The target is the N-terminal domain of a transposase InsH domain-containing protein from Bacteroidota.

Target sequence: MDFVSGINRDQIVMVDFEAKVETGSWARKIDLLVEALPISELGFNNSINKKGRPRYRSQDMLKLVLYGYRKKIFSNKQLEEACRINIEVIWLLRGLRPSISKISSFKRNNCKEITRINLFFLRLIKEMNLVDGKIIDTDSFKSRVSLNYKK

Starting binder, a 64-residue minibinder: NEEELEEIINMLIRYLESKIEKIKNPERKEEFKKRLEKIKKEDNPKKKFVEALYLFPEVEEEKQ

Co-folded model of the target and the binder:
Amino acid sequence: MDFVSGINRDQIVMVDFEAKVETGSWARKIDLLVEALPISELGFNNSINKKGRPRYRSQDMLKLVLYGYRKKIFSNKQLEEACRINIEVIWLLRGLRPSISKISSFKRNNCKEITRINLFFLRLIKEMNLVDGKIIDTDSFKSRVSLNYKK
Amino acid sequence: NEEELEEIINMLIRYLESKIEKIKNPERKEEFKKRLEKIKKEDNPKKKFVEALYLFPEVEEEKQ
Repeated sequence: MDFVSGINRDQIVMVDFEAKVETGSWARKIDLLVEALPISELGFNNSINKKGRPRYRSQDMLKLVLYGYRKKIFSNKQLEEACRINIEVIWLLRGLRPSISKISSFKRNNCKEITRINLFFLRLIKEMNLVDGKIIDTDSFKSRVSLNYKK
Repeated sequence: NEEELEEIINMLIRYLESKIEKIKNPERKEEFKKRLEKIKKEDNPKKKFVEALYLFPEVEEEKQ
């Protein structure tokens, strides 16, 4: 019996990020939460540049920062690195790679908004469940199962 | 997204109701109850969420 073999490092491979990010993971919960948030009403600037390079969506930058807080990745250098090497972050940002300076500017310009959302996230994310790609809280889900699943 | 926002609003409001009921100072408790009831009557989901989210830190700071 031989040892378990790795692949040839010269080999070109396809990586399925969707398969590698577990259902119910923090990455999945952050993605769904942030996409549901009324970002503009929360004070984030999400306007589209009429000329020059397109801006990163505030939702995408927020996902990165919230993931960082959850995984204890705090420095802008480490967040930029995560966008390059961390499978969950690559999945979460759909391959976007904001520079260190873009991350720094986002955090600085939206500090109060990020802090408020992070407090909400820390208190409530444990009670979120993902059912068919939708957010359902644990108590609401149990109540609806007992009342509504006799269709 | 709109159905998910409504679920998030319901979770936040339920959490706030629970935390407000545990507040020791009865005058502060009643103040927060009145503010939350006003928020619950808001028909615009985006505005409702924002108002509830802004109330959230104030409630968290109260002694229970």

Every structure and every binding outcome described here is computed by a model, not measured in an experiment, so each should be read as a prediction.

Problem: Position 4 lies near the start of the binder's helix 1, where the starting design has a glutamate. Is the Glu4→Arg mutant worth pursuing for binding?

Solution: Yes, it is predicted to bind better. In the starting design, Glu4 only grazes the target around Leu32, Ala36 and Gly133 to Ile135. Arg4 packs against the target's Leu32, and its side chain hydrogen-bonds to the backbone of the target's Gly133. Nearby, the binder's Leu5 picks up a contact with the target's Pro38. A likely reason is that arginine is long enough to offer both a greasy stretch and a polar end, where glutamate was making little use of the site. This mutant becomes the baseline.

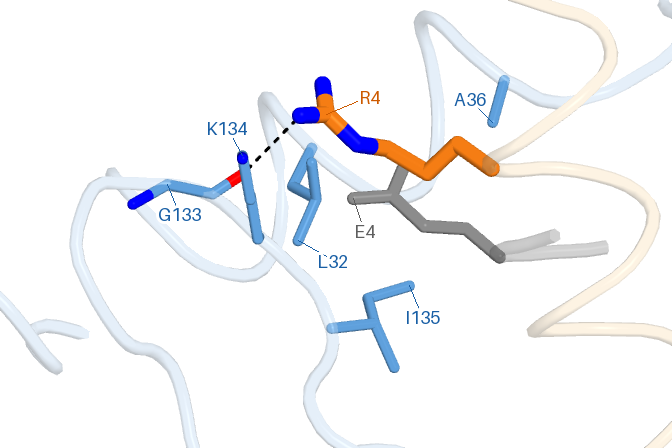
Close-up of Glu4→Arg, with the old side chain in gray, the new one in orange and the target's Leu32, Ala36, Gly133, Lys134 and Ile135 in blue. Throughout, dashed lines are the polar contacts of just the one model drawn; the text follows the consensus of the predictions, so the two can differ.

Problem: Now take two substitutions at once, Met11→Phe + Val50→Ala, one on helix 1 and one on helix 3. Would the binder bind better or worse after them?

Solution: Neither; the predicted binding is about the same. Met11 rests on the target's Met128, while Phe11 reaches Phe120, Arg123, Leu124, Glu127 and Phe141. Val50 touches the target's Glu41 and Leu42, and the smaller Ala50 keeps only Glu41. The pose also shifts, and contacts elsewhere are both won and lost: the binder's Tyr54 gains hydrogen bonds to the target's backbone, while Leu5 lets go of Pro38. Perhaps these changes offset one another, but the pair cannot say what either does alone. The baseline keeps Met11 and Val50.

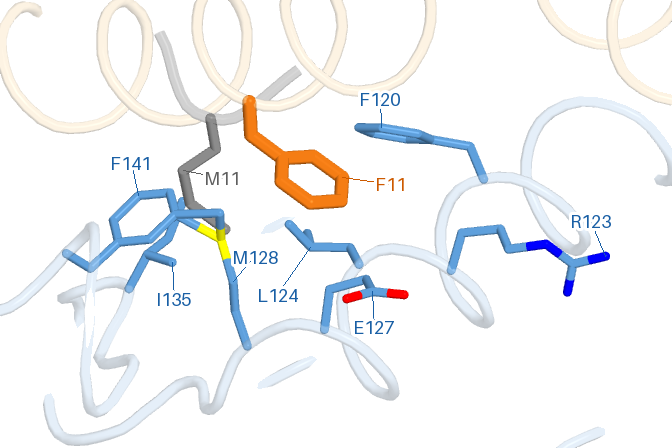
Close-up of Met11→Phe with the target's Phe120, Arg123, Leu124, Glu127, Met128, Ile135 and Phe141.

Problem: Asn10 is on helix 1. Is the binder a worse binder after Asn10→Ala than the baseline is?

Solution: No, it is predicted to bind about the same. Asn10 has no steady contact with the target, and neither does Ala10. The simplest inference is that a side chain that isn't touching the target has little binding to lose when it is trimmed. The baseline is unchanged.

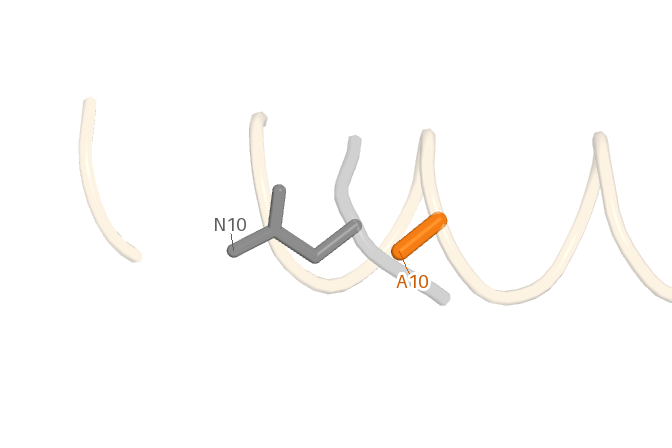
Close-up of Asn10→Ala, where no target residue is close enough to be drawn.

Problem: Three substitutions go in together: Glu6→Leu + Met11→Phe on helix 1, and Lys46→Asp on helix 3. Is this mutant worth pursuing for binding?

Solution: No, it is predicted to bind worse. Position 6 has no steady target contact before or after. Phe11 again spreads over more of the target than Met11 does, and the binder's Tyr15 even gains a hydrogen bond to the target's Arg123. Lys46, however, sits on the target's Pro38 and Glu41, and Asp46 puts a negative charge close to that glutamate. Repulsion there is a plausible cause, though three substitutions arriving together leave it unproven. The baseline stays.

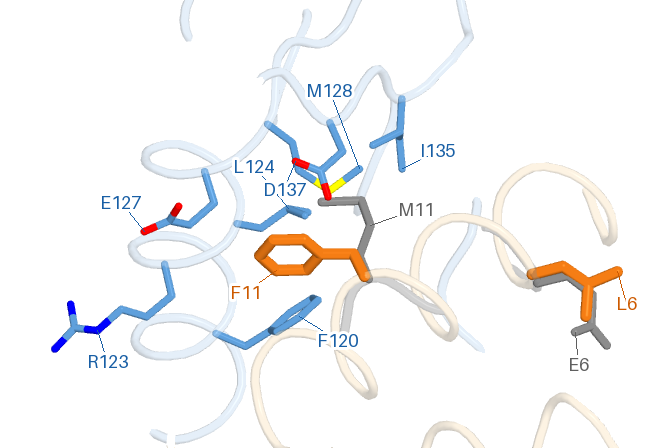
Close-up of Glu6→Leu and Met11→Phe with the target's Phe120, Arg123, Leu124, Glu127, Met128, Ile135 and Asp137.

Problem: What if the helix 3 substitution is made by itself? Would the binder bind better or worse after Lys46→Asp?

Solution: Worse, according to the prediction. With nothing else altered, this loss belongs to position 46. Lys46 packs against the target's Pro38 and Glu41; Asp46 still packs on Pro38, but it now holds a negative charge near the negative Glu41. The likely reason is that an attractive pairing of charges has been replaced by a repulsive one. Lys46 remains in the baseline.

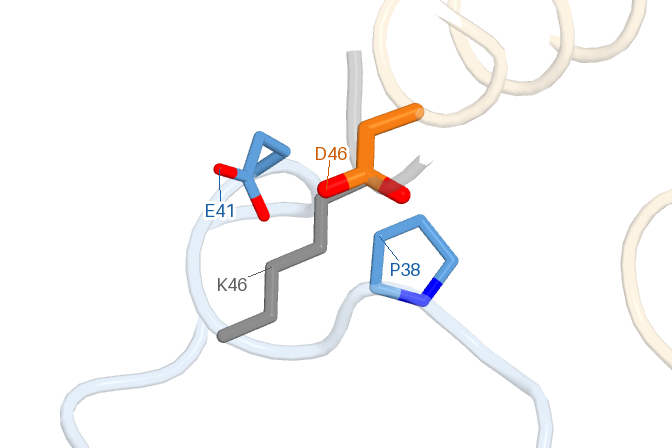
Close-up of Lys46→Asp with the target's Pro38 and Glu41.

Problem: Val50→Ala returns with a new partner on helix 1: Ile8→Tyr + Val50→Ala. Is this mutant a worse binder than the baseline?

Solution: No, it is predicted to bind far better. Ile8 touches the target's Phe120 and Ile135. Tyr8 packs on Leu33, Ala36 and Leu124 instead. Ala50 keeps Glu41 and gives up Leu42, but in the shifted pose the binder's Leu53 and Tyr54 both take up Leu42. Since Val50→Ala came out even when paired with Met11→Phe, the large gain may owe much to the bigger, aromatic Tyr8, although neither substitution is tested alone. The baseline now carries Arg4, Tyr8 and Ala50.

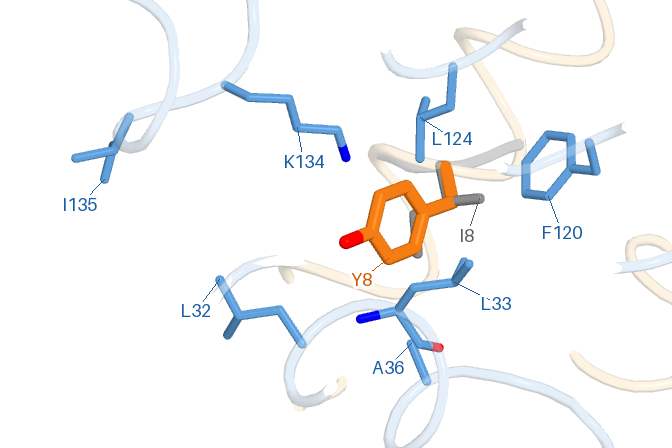
Close-up of Ile8→Tyr with the target's Leu32, Leu33, Ala36, Phe120, Leu124, Lys134 and Ile135.

Problem: On this new baseline, Met11→Phe + Lys46→Asp are tried as a pair. Is the mutant worth pursuing for binding?

Solution: No, it is predicted to bind worse. Phe11 trades the target's Met128 for Phe120, Arg123 and Glu127 while keeping Leu124, and the binder's Tyr8 also gains Phe120. Position 46 packs on the target's Pro38 before and after. The contact list therefore looks no poorer overall, and does not explain the loss. The charge reversal at 46 is the natural suspect, since it was harmful by itself on the earlier baseline. The baseline keeps Met11 and Lys46.

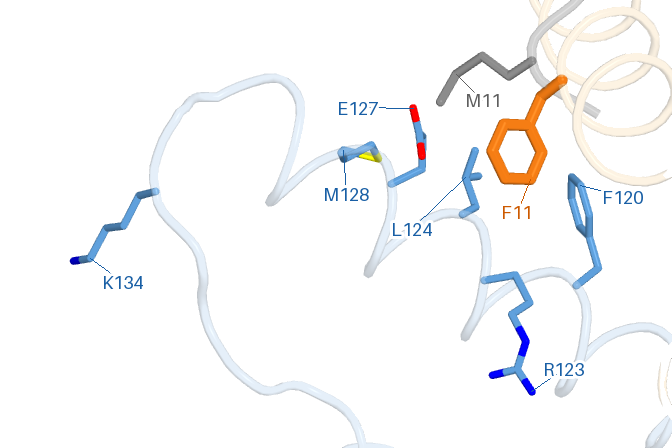
Close-up of Met11→Phe with the target's Phe120, Arg123, Leu124, Glu127, Met128 and Lys134.

Problem: Met11→Phe comes back with two helix 3 substitutions, Tyr54→Glu + Pro57→Ala. Would the binder bind better or worse after all three?

Solution: Better, by prediction. Phe11 covers the target's Phe120, Arg123, Leu124 and Glu127. Tyr54 had hydrogen bonds to the backbone of Glu41 and Leu42 and packed on Leu42 and Arg116; Glu54 hardly meets Arg116. Ala57 packs on Arg116, which Pro57 only grazed. As the pose shifts, the binder's Leu5 regains Pro38 and Lys46 regains Glu41. The broader aromatic contact at 11 may help outweigh what is lost at 54, but the trio cannot be divided into shares of credit. All three substitutions join the baseline.

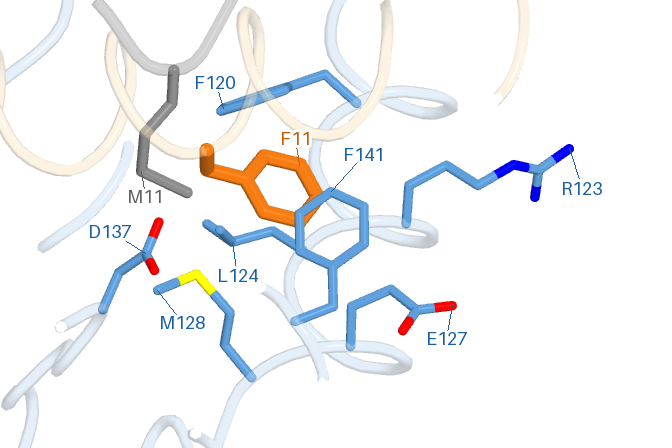
Close-up of Met11→Phe with the target's Phe120, Arg123, Leu124, Glu127, Met128, Asp137 and Phe141.

Problem: Two neighbours on helix 3 both become leucine: Phe56→Leu + Ala57→Leu. Is this mutant a worse binder than the baseline?

Solution: Yes, it is predicted to bind worse. Phe56 packs on the target's Leu119, Phe120 and Arg123, and Leu56 keeps the first two but loses Arg123. Leu57 holds on to Arg116 and adds Thr115, so position 57 gains contact rather than losing it. A reasonable inference is that giving up the aromatic ring at 56 costs more than the larger side chain at 57 returns, though the two are not separated. The baseline keeps Phe56 and Ala57.

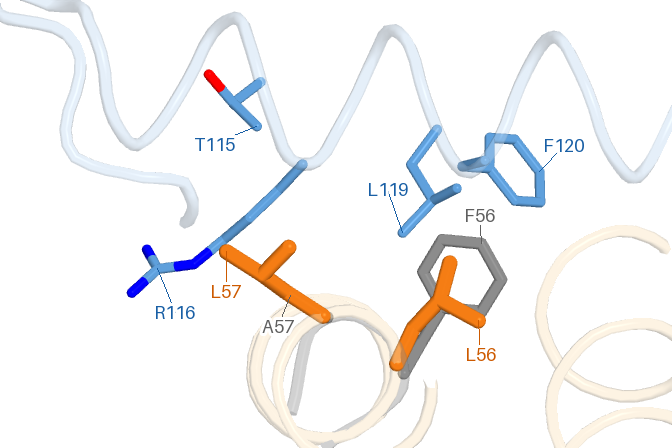
Close-up of Phe56→Leu and Ala57→Leu, the old binder laid onto the new pose, with the target's Thr115, Arg116, Leu119 and Phe120.

Problem: Consider Tyr8→Pro + Leu53→Phe, one substitution on each of the two contacting helices. Is the mutant worth pursuing for binding?

Solution: No, it is predicted to bind far worse. In the baseline, Tyr8 packs on the target's Leu33, Ala36, Phe120 and Leu124, while Leu53 packs on Leu42, Arg116 and Phe120. For the mutant, the model settles on no reliable placement, so there are no new contacts to compare. Proline is a poor fit within a helix, which may be part of the trouble at position 8; the share due to Phe53 is unknown. The baseline stands.

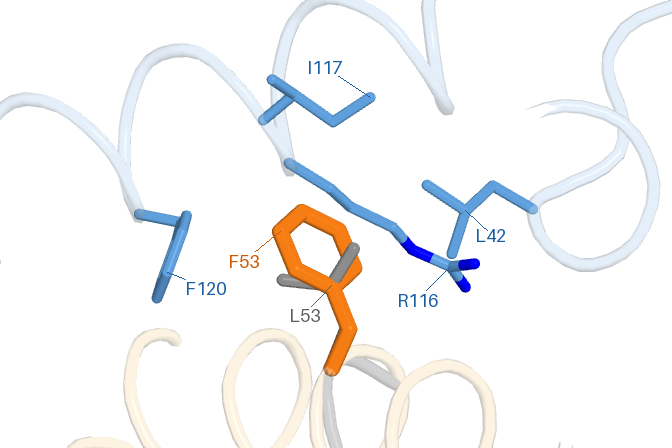
Close-up of Leu53→Phe, the mutant laid onto the earlier design's pose, with the target's Leu42, Arg116, Ile117 and Phe120.

Problem: Two buried-looking positions get altered rings or new ones: Leu12→Trp + Phe49→Tyr. Would the binder bind better or worse?

Solution: Far worse, on the model's reckoning. Leu12 packs on the target's Phe120, and Phe49 packs on Leu37, Pro38, Leu42 and Phe120. Again the mutant has no dependable predicted pose, so its contacts cannot be read. Perhaps tryptophan is too bulky for the space leucine fills, or tyrosine's hydroxyl is unwelcome among greasy neighbours, but the pair does not tell us which. Leu12 and Phe49 stay.

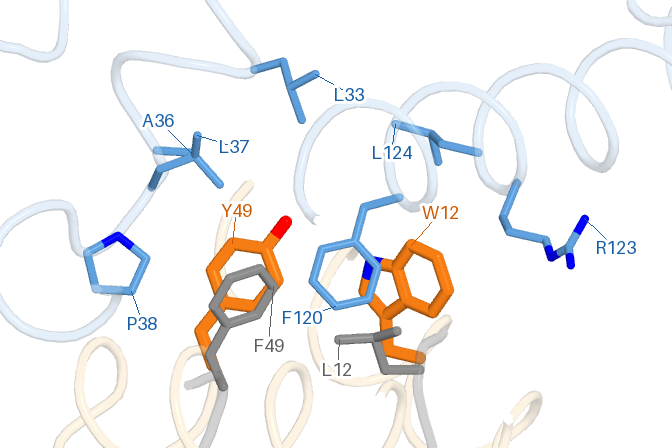
Close-up of Leu12→Trp and Phe49→Tyr with the target's Leu33, Ala36, Leu37, Pro38, Phe120, Arg123 and Leu124.

Problem: Arg14, on helix 1, is exchanged for the other long, positive side chain. Is the binder a worse binder after Arg14→Lys than the baseline is?

Solution: No, it is predicted to bind about the same. Arg14 packs on the target's Phe141, and Lys14 makes no steady contact at all. Since losing that contact changes so little, it probably contributes little to the predicted binding. The baseline keeps Arg14.

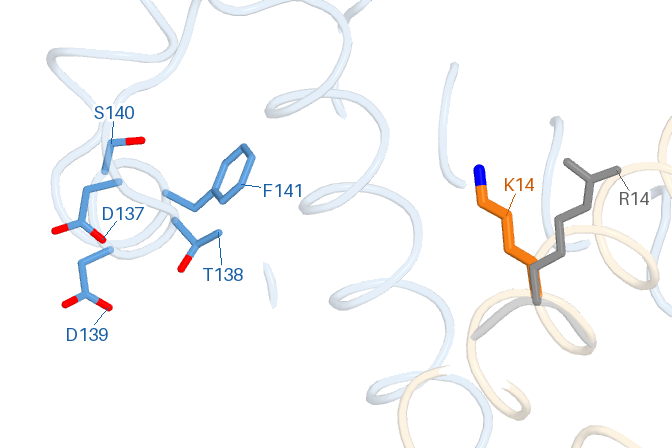
Close-up of Arg14→Lys with the target's Asp137, Thr138, Asp139, Ser140 and Phe141.

Problem: Three helix 1 positions change together: Tyr8→Lys + Phe11→Gln + Arg14→Val. Is this mutant worth pursuing for binding?

Solution: No, it is predicted to bind far worse. Tyr8 and Phe11 between them cover the target's Leu33, Ala36, Phe120, Arg123, Leu124 and Glu127, and Arg14 touches Phe141. The mutant has no pose that can be trusted, so the replacements' contacts are unknown. Swapping two aromatic side chains for polar ones on a largely greasy surface is the likeliest cause, though the three are not tested apart. The baseline is retained.

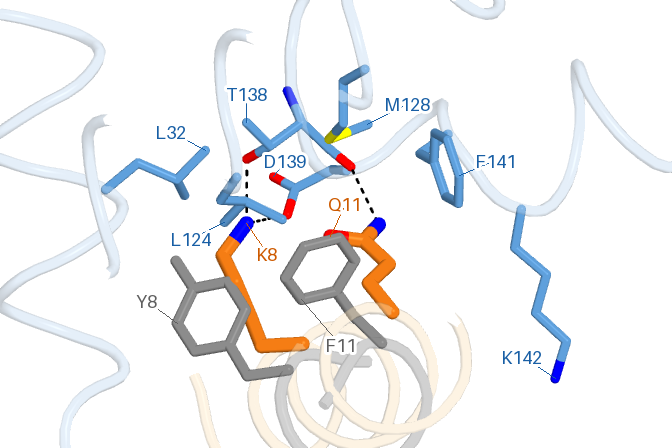
Close-up of Tyr8→Lys and Phe11→Gln with the target's Leu32, Leu124, Met128, Thr138, Asp139, Phe141 and Lys142.

Problem: Position 46 is revisited with a neutral side chain. Would the binder bind better or worse after Lys46→Gln?

Solution: Neither; it is predicted to be similar. Lys46 packs on the target's Pro38 and Glu41, and Gln46 keeps only Pro38. Set beside the Lys46→Asp result, this suggests that the positive charge is dispensable, while a negative one next to Glu41 is what hurts. The baseline still has Lys46.

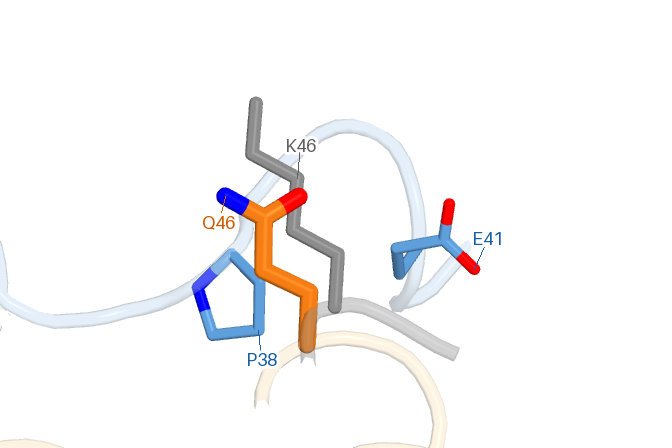
Close-up of Lys46→Gln with the target's Pro38 and Glu41.

Problem: Two charged residues on helix 3 give way together: Lys46→Met + Glu60→Tyr. Is this mutant a worse binder than the baseline?

Solution: Yes, it is predicted to bind far worse. Met46 holds the same two target residues as Lys46, Pro38 and Glu41. Glu60 packs on the target's Leu119 and forms a salt bridge with Arg123; Tyr60 keeps Leu119 but not the salt bridge. The binder's Tyr15 also loses its hydrogen bond to Arg123. The lost charge pairing is a plausible reason, although it seems modest for so large a drop, and the substitutions are not isolated. The baseline holds.

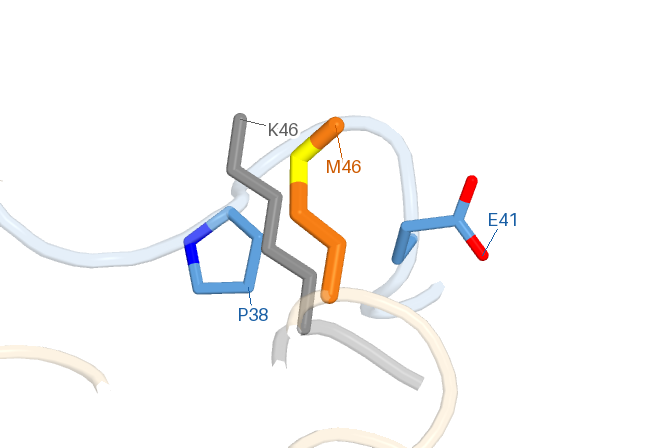
Close-up of Lys46→Met with the target's Pro38 and Glu41.

Problem: Finally for these helices, try Leu5→Lys + Phe11→Thr + Glu60→Asp. Is the mutant worth pursuing for binding?

Solution: No, it is predicted to bind far worse. Leu5 packs on the target's Pro38, whereas Lys5 just brushes Ala36. Thr11 keeps Leu124 and Glu127 but drops Phe120 and Arg123. Asp60, one carbon shorter than glutamate, loses the salt bridge with Arg123 and nearly all contact with Leu119. Shrinking or adding polarity at three contact points probably adds up, with no way to rank them. The baseline is not replaced.

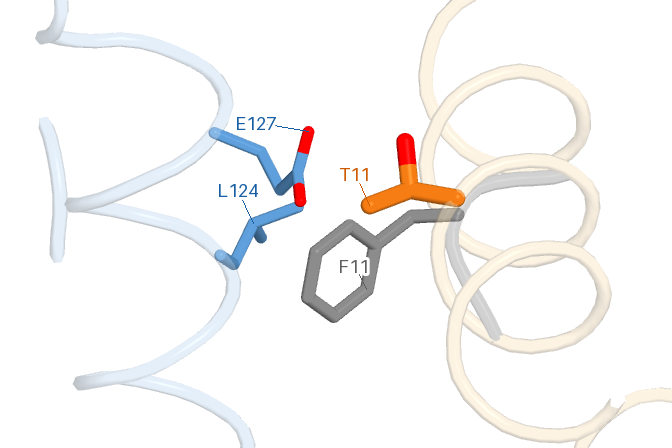
Close-up of Phe11→Thr, the old binder laid onto the new pose, with the target's Leu124 and Glu127.

The overall best is therefore the mutant that brought in Phe11, Glu54 and Ala57 on top of Arg4, Tyr8 and Ala50. It is predicted to bind far better than the starting design.

Final design: NEERLEEYINFLIRYLESKIEKIKNPERKEEFKKRLEKIKKEDNPKKKFAEALELFAEVEEEKQ

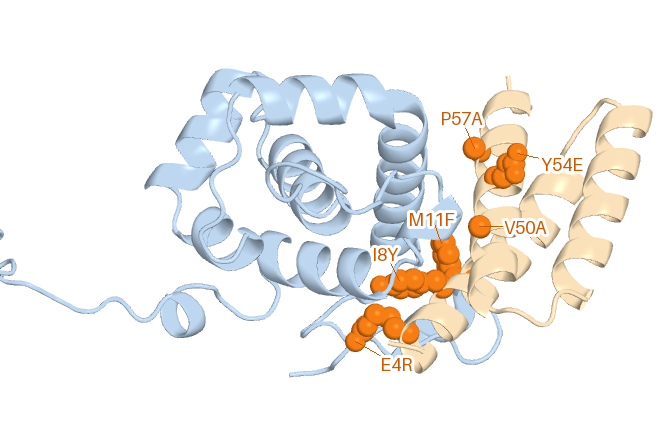
The whole final complex, with the target in pale blue, the binder in pale orange and the side chains that differ from the start as orange spheres.

What does this target want from a binder? The predictions favor two helices that close around a greasy patch centred on the target's Phe120, with Leu33, Leu42, Leu119 and Leu124 around it. On helix 1, position 8 favors a large aromatic such as tyrosine; proline and lysine there appeared only in mutants that fared far worse. Position 11 suits phenylalanine, though its benefit depends on its partners, and the polar replacements came with heavy losses. Leu12 is best left alone, as are Phe49, Leu53 and Phe56 on helix 3, with the caution that each was altered only alongside something else. Arginine at position 4 is the clearest single gain.

Charge matters at the edges. Near the target's Glu41, position 46 accepts lysine or glutamine but not aspartate. Near Arg123, glutamate at position 60 looks worth keeping, since both mutants that lost its salt bridge did far worse, again in company. Positions 10 and 14 tolerate the mild changes tried alone, so they are reasonable places to adjust other properties.